# A helical minibinder on a bacterial glycogen-binding domain

The surface this binder covers is a patch of strands and loops, with hydrophobic side chains and exposed backbone bordered by acidic loop residues. It belongs to a bacterial AMP-activated protein kinase glycogen-binding domain-containing protein, and the sequence here may be just one domain of it.

Target: MSATAVKRKRVKFELNADEDNTVYVAGSFNDWNPKKNKLKFKDGIFATSVLLPRGRYEYKFVVNDTWCVDPDCEEWAPNEMGSLNSIKTVE

Starting binder, 86 residues: NNEKEIKKKLKKVEKKLRKIVEETLKNDSFEDPEVRKEVKEIIEEGRGLGVSTFDPERIGKEVARKEGLSKKSIAKILVLIGKFLQ

Modelled complex:
């Protein structure tokens, strides 16, 4: 019996930063791997898309190896390191 | 008692952080080594208090939003603060 395929949605992550940066997104969806999902600079903004099932995800941007919250995210949660994670809810 | 002393120290650290963030944003001084040194020292002082209520990212976002700044400037202050939280 085949398992029913989990429906995934295309979720966009964007960051306004200077072009000379290197930007990744890391979160609960990629085991917090800071080298797996690189944002590409196009038309003045860094962006990438990730296919994710419905759910609640925590994430941060990694800018030149520095971890920071998404400046455009209004929802956050404390983490175990005394900082904040941004929240992405996929409907 | 020690809780009152810690709370006083926390308020002083938060005030220092708000001031340096505001000055950094106004002067566009994100790359100034003396600014970076001061931010590092303030964040280390605040974390050294051992309390979960020290939240420098929230302070940075609040100051940047009150100043009505560009999204790039807000990202720069959050990267600066983030450097000393990892």
């Amino acid at each position: 019996m085949s398992a029913t395929a989990v429906k995934r949605k295309r979720v966009k992550f964007e960051l306004n930063a200077d072009e000379d940066n290197t930007v990744y997104v890391a979160g609960s969806f990629n085991d917090w791997n800071p080298k797996k999902n690189k944002l590409k600079f196009k038309d003045g903004i860094f962006a990438t898309s990730v296919l994710l099932p419905r759910g609640r995800y925590e994430y941060k941007f990694v800018v030149n190896d520095t971890w920071c919250v998404d400046p455009d995210c209004e929802e956050w949660a404390p983490n175990e390191m005394g900082s904040l994670n941004s929240i992405k809810t996929v409907e | 008692n020690n809780e009152k002393e810690i709370k006083k120290k926390l308020k002083k650290v938060e005030k220092k952080l708000r001031k340096i963030v505001e000055e950094t944003l106004k002067n566009d001084s994100f790359e100034d080594p003396e600014v970076r040194k001061e931010v590092k020292e303030i964040i280390e002082e605040g974390r050294g208090l051992g309390v979960s209520t020290f939240d420098p990212e929230r302070i940075g976002k609040e100051v940047a939003r009150k100043e009505g700044l560009s999204k790039k400037s807000i990202a720069k202050i959050l990267v600066l603060i983030g450097k000393f939280l990892q």

Every structure and binding outcome here comes from computational prediction, with nothing measured. Each step makes one swap in the incumbent, the best binder so far, and is judged against it.

## Helix 4 and the neighbouring backbone contacts

We begin with K72D, on the binder's helix 4, where the lysine lies against target N16 and A17 and forms a salt bridge with D18. The swap is expected to hurt badly. The aspartate only grazes N16 and A17, and the bridge is gone. A short acid probably both lacks the reach and is repelled by D18.

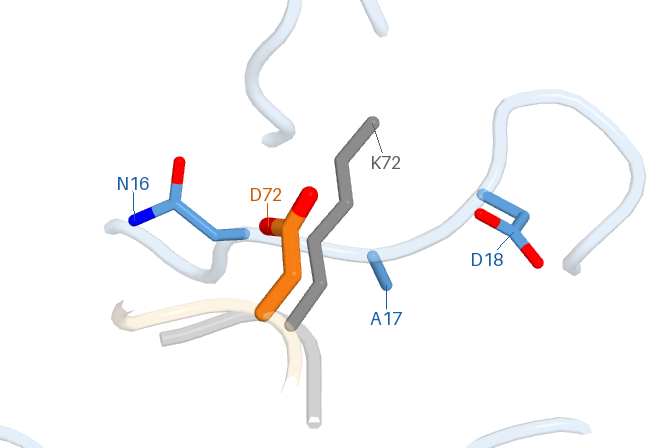
K72D beside target N16, A17 and D18, with the old side chain gray, the new one orange and target residues blue. Only one of the repeated predictions is pictured each time, with dashes for its possible hydrogen bonds; only those that persist from model to model count as bonds in the text.

On helix 3, E57Q neutralizes a glutamate that pairs with target K60, rests on S83 and L84, and hydrogen-bonds to the L84 backbone. This is expected to hurt. The glutamine bonds instead to the backbone of target W67 and V69, and contacts shift as far away as binder K76, which loses target D18. The charge may help hold the binder in register.

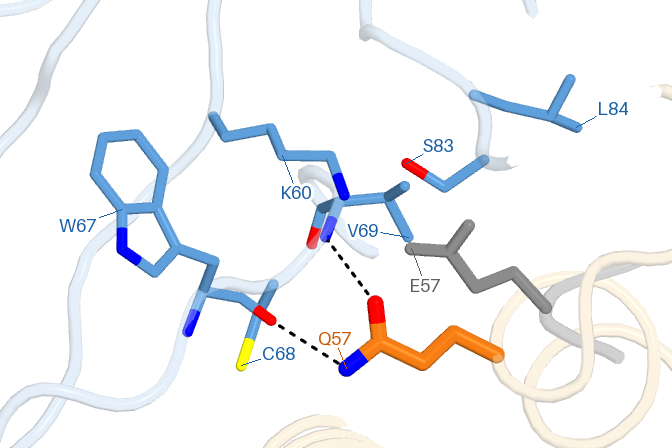
E57Q with target K60, W67, V69, S83 and L84.

G82F puts a ring on helix 4 where the binder's glycine just brushes target T66 and W67. We expect it to hurt severely. No reliable pose emerges, so there are no new contacts to read, but the helix plausibly runs too close to the strand to admit phenylalanine.

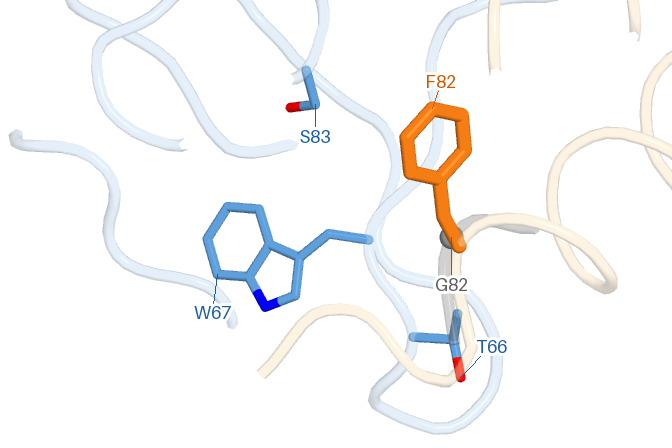
G82F laid onto the earlier design's pose, near target T66, W67 and S83.

One turn back, V79F enlarges a valine nestled against target V63, T66 and C68. It too is expected to hurt a great deal. The binder can no longer be placed with confidence, which suggests that valine already fills the available space.

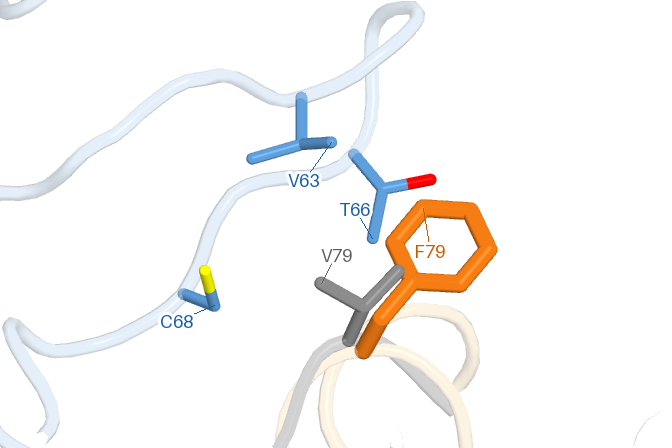
V79F laid onto the earlier design's pose, with target V63, T66 and C68.

K72Q returns to the lysine that touches target N16 and A17 and pairs with D18. The expected effect is neutral, and lysine stays. Glutamine keeps the packing without the salt bridge, so a long polar side chain seems sufficient here.

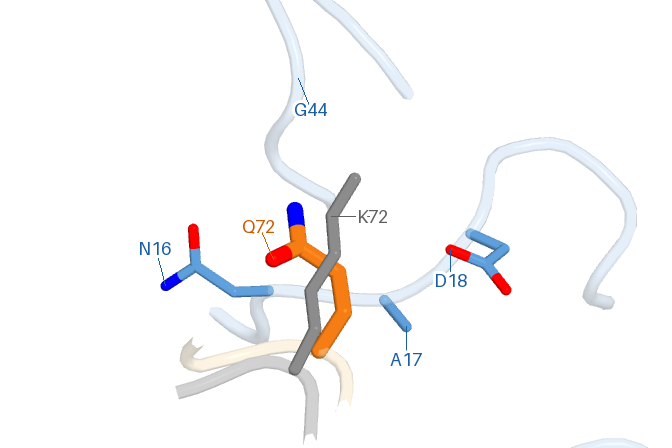
K72Q with target N16, A17, D18 and G44.

L78I changes the branching of a helix 4 leucine seated on target V69 and P71. The swap is expected to hurt. Isoleucine meets C68 and V69 and leaves P71, while binder V79 loses target C68 and binder E57 stops packing against target L84. Branching nearer the backbone probably disturbs how its neighbours fit.

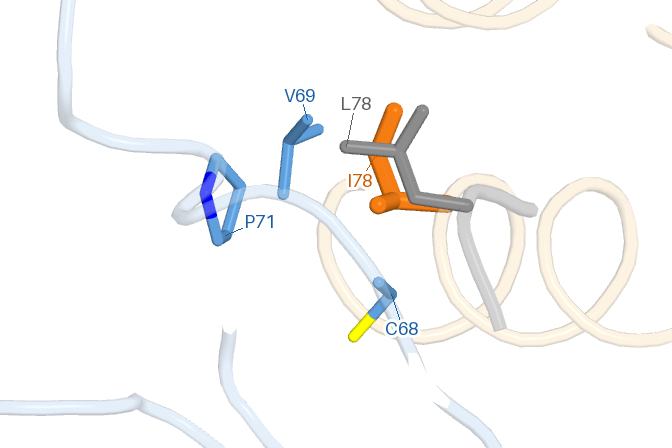
L78I with target C68, V69 and P71.

On helix 2, R47D replaces an arginine that hydrogen-bonds to the backbone of target M81. This is expected to hurt heavily, leaving the starting design as the incumbent. The prediction settles on no dependable arrangement. Aspartate is much shorter and cannot donate a hydrogen bond to a backbone carbonyl, which may be why.

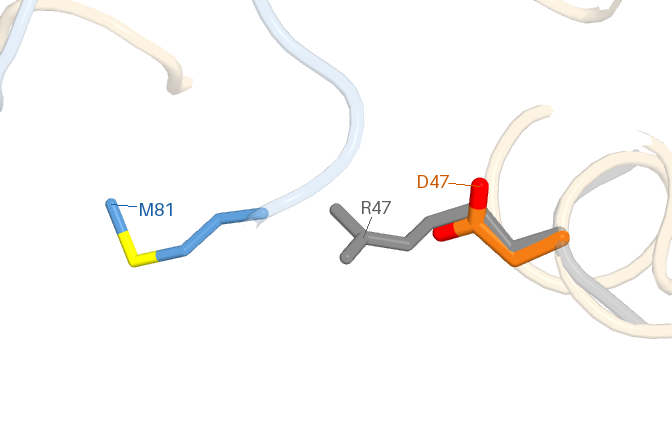
R47D laid onto the earlier design's pose, beside target M81.

## Charged side chains along helices 3 and 4

K61R keeps the charge of a helix 3 lysine that bonds to the backbone of target C73. It is expected to help greatly, and the variant becomes the incumbent. Arginine bonds to the backbone of both P71 and C73 and lies against target W76, while binder R58 gains a bond to the W76 backbone. The likely advantage is the guanidinium group, which combines several donors with a flat face for packing.

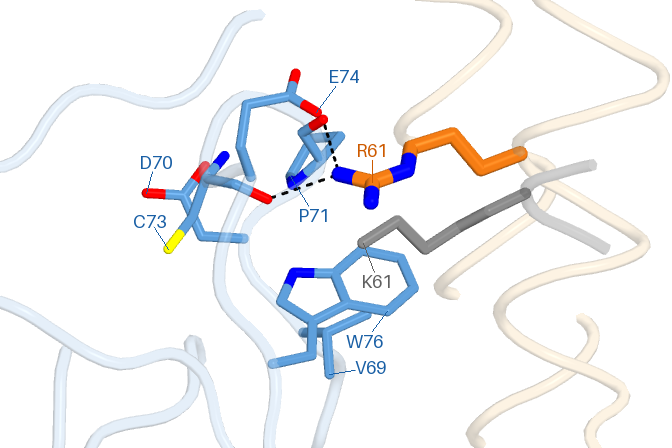
K61R with target P71, C73, E74 and W76.

In this incumbent, binder E57 pairs with target K60, touches V69, S83 and L84, and hydrogen-bonds to S83 and the L84 backbone. Swapping it for leucine, E57L, is expected to hurt badly. No trustworthy pose remains. Leucine can offer packing but neither charge nor side-chain hydrogen bonds, and together with the glutamine result this points to a need for the carboxylate.

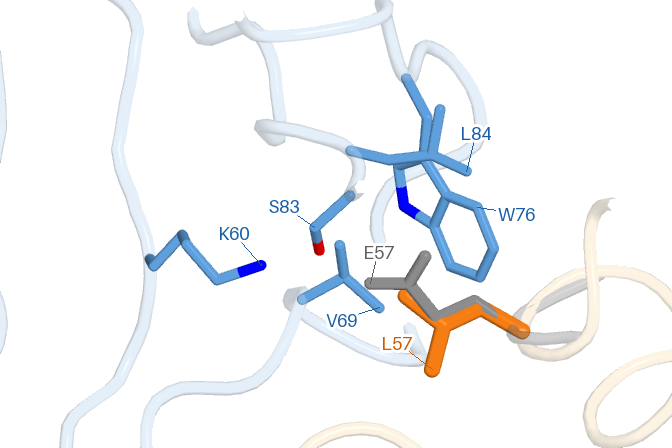
E57L laid onto the earlier design's pose, with target K60, V69, W76, S83 and L84.

K83R alters a helix 4 lysine that only skims target T66. It is expected to make little difference and is not kept. Arginine skims T66 in the same way, apparently finding no partner for its extra donors.

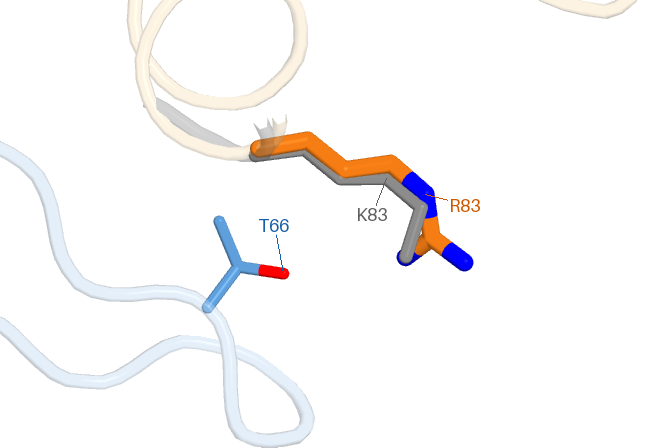
K83R beside target T66.

R65E reverses the charge of a helix 3 arginine that pairs with target E74 and bonds to the P71 backbone. We expect the reversal to hurt. Glutamate makes no lasting contact with the target, presumably because it cannot donate that bond and faces another acid.

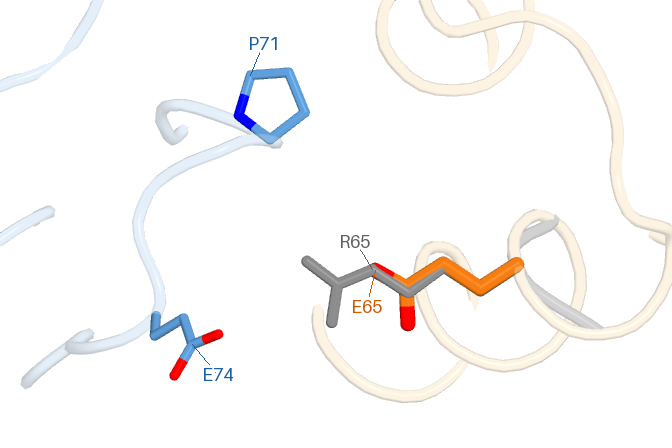
R65E with target P71 and E74.

K72L puts a hydrophobic residue in place of the lysine lying along target N16, A17 and D18. This step is expected to hurt considerably, and the binder's placement becomes uncertain. Loss of the salt bridge is an unlikely explanation, since glutamine managed without it. More probably this loop suits an unbranched partner with a polar, nonacidic tip.

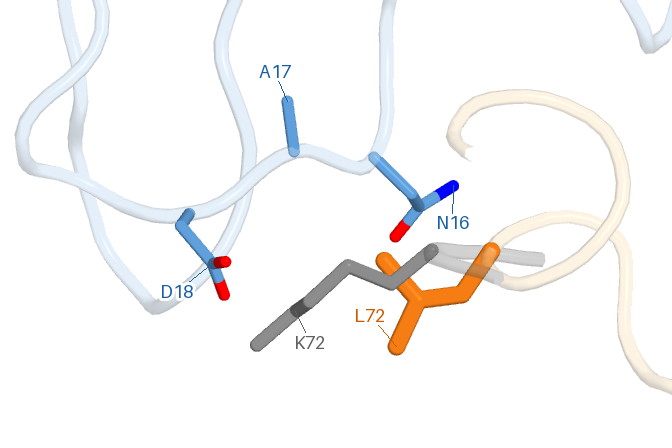
K72L laid onto the earlier design's pose, with target N16, A17 and D18.

K76T shortens the other helix 4 lysine paired with target D18. It is expected neither to help nor to hurt, so the incumbent stands. Threonine has no persistent target contact, and binder E57 and I74 lose their hold on target K60 and P71, respectively. Binder K72 may satisfy D18 on its own. The result also hints that the value of E57 goes beyond its salt bridge.

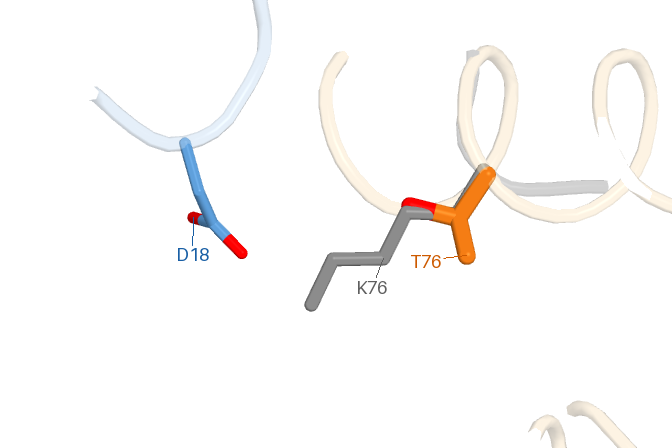
K76T beside target D18.

R61V cuts back the arginine that rests on target W76 and bonds to the P71 and C73 backbone. The swap is expected to hurt sharply. Valine still touches W76 but makes neither bond, and W76 loses both its backbone bond from binder R58 and its packing with binder L78. Hydrophobic contact alone appears insufficient.

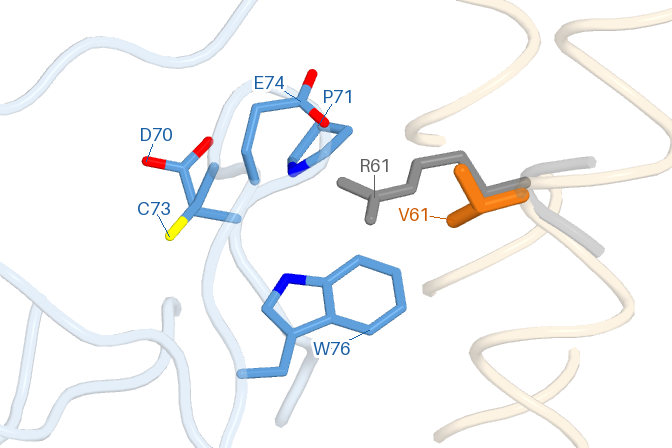
R61V with target P71, C73, E74 and W76.

R61Q offers an amide where that same arginine meets target P71, C73 and W76. It is also expected to hurt, though less than valine, and arginine stays. Glutamine preserves the backbone bonds and the packing, yet the R58 bond and L78 contact from the binder to W76 again disappear. Arginine's advantage may therefore lie partly in how it seats its neighbours.

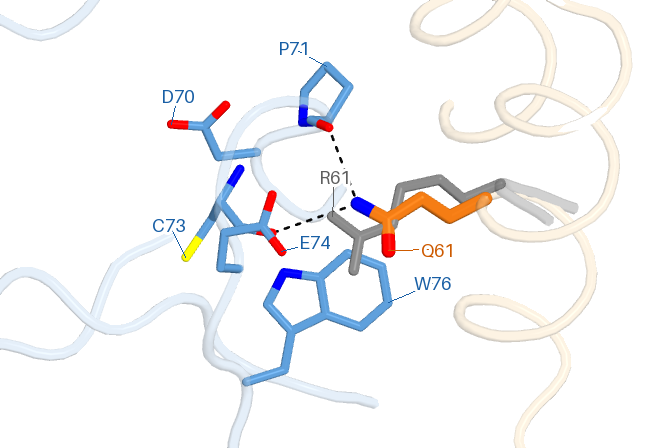
R61Q with target P71, C73, E74 and W76.

## The binder's loops

L69K changes a leucine in the loop between helices 3 and 4 that has no stable contact with the target. This is expected to help, and it is carried forward alongside K61R. Lysine makes no steady contact either, and in this model binder R65 loses its bond to target P71 and binder I74 its packing there. The contacts do not explain the gain, though an exposed loop near an acidic surface might favor lysine.

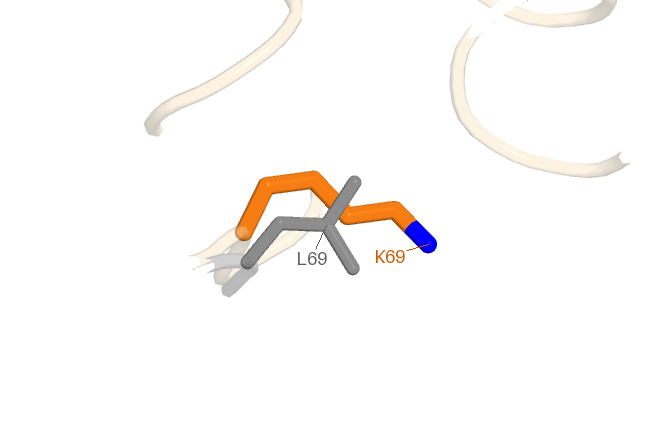
L69K, with no target residue near enough to be drawn.

D55H, in the loop before helix 3, replaces an aspartate that scarcely reaches target L84. We expect it to help, and it joins the incumbent. Histidine packs against L84, perhaps because a mostly neutral side chain sits more comfortably than a carboxylate beside leucine.

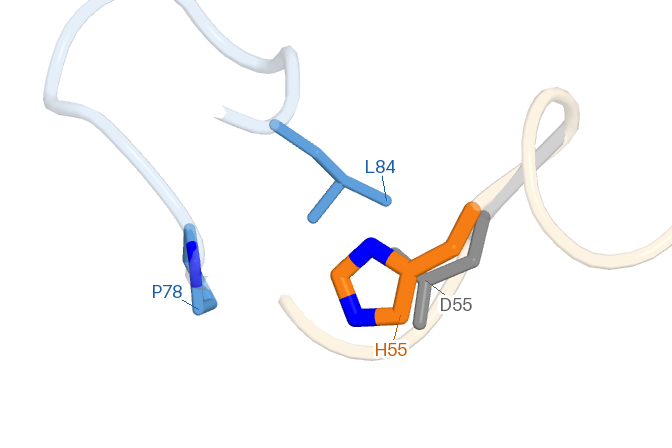
D55H with target P78 and L84.

H55N exchanges that histidine, resting on target L84, for a smaller amide. No appreciable change is expected, and histidine is retained. Asparagine also packs against L84. Since it is about the size of aspartate, shedding the negative charge probably matters more than having a ring.

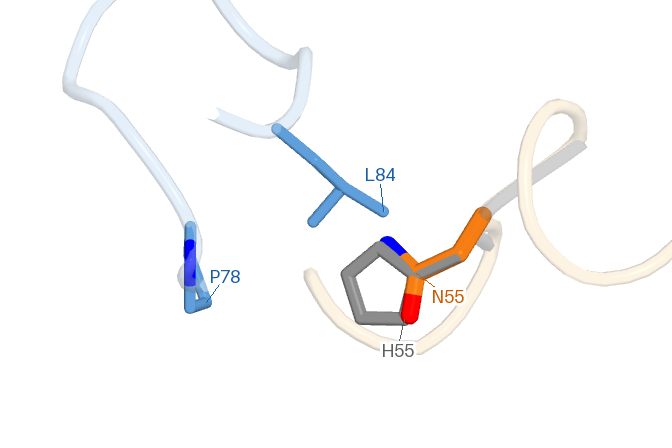
H55N with target P78 and L84.

## The interface as a whole

The best design carries K61R, L69K and D55H. Together they are expected to help greatly relative to the start, and the interface is predicted with confidence.

Final binder: NNEKEIKKKLKKVEKKLRKIVEETLKNDSFEDPEVRKEVKEIIEEGRGLGVSTFHPERIGREVARKEGKSKKSIAKILVLIGKFLQ

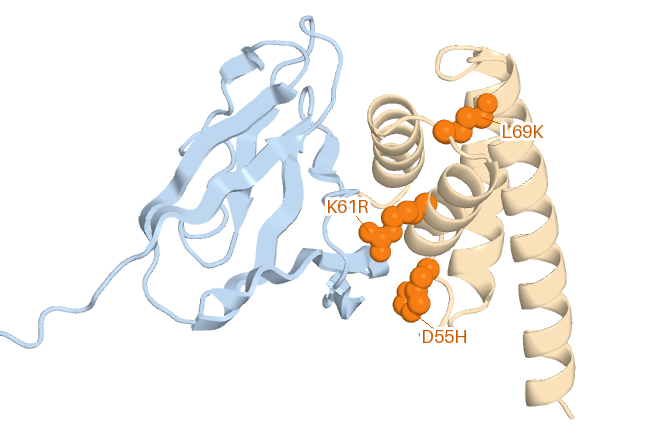
The final complex, with the target pale blue, the binder pale orange and the side chains from D55H, K61R and L69K as orange spheres.

The predictions favor long hydrogen-bond donors facing the target's exposed backbone. Arginine at binder position 61 does best against target P71, C73 and W76, while binder R47 reaches target M81 and binder R65 pairs with target E74. Acids fare poorly at 47 and 65. Binder position 57, facing target S83 and L84, prefers glutamate to both glutamine and leucine.

Along the binder's helix 4, they favor a close fit of leucine at 78, valine at 79 and glycine at 82. Avoid isoleucine at the first and bulky rings at the other two. Position 72 accepts lysine or glutamine but neither aspartate nor leucine, whereas 76 and 83 tolerate the swaps tried. In the binder's loops, predicted binding benefits from histidine or asparagine in place of the acid at 55, and from lysine in place of leucine at 69.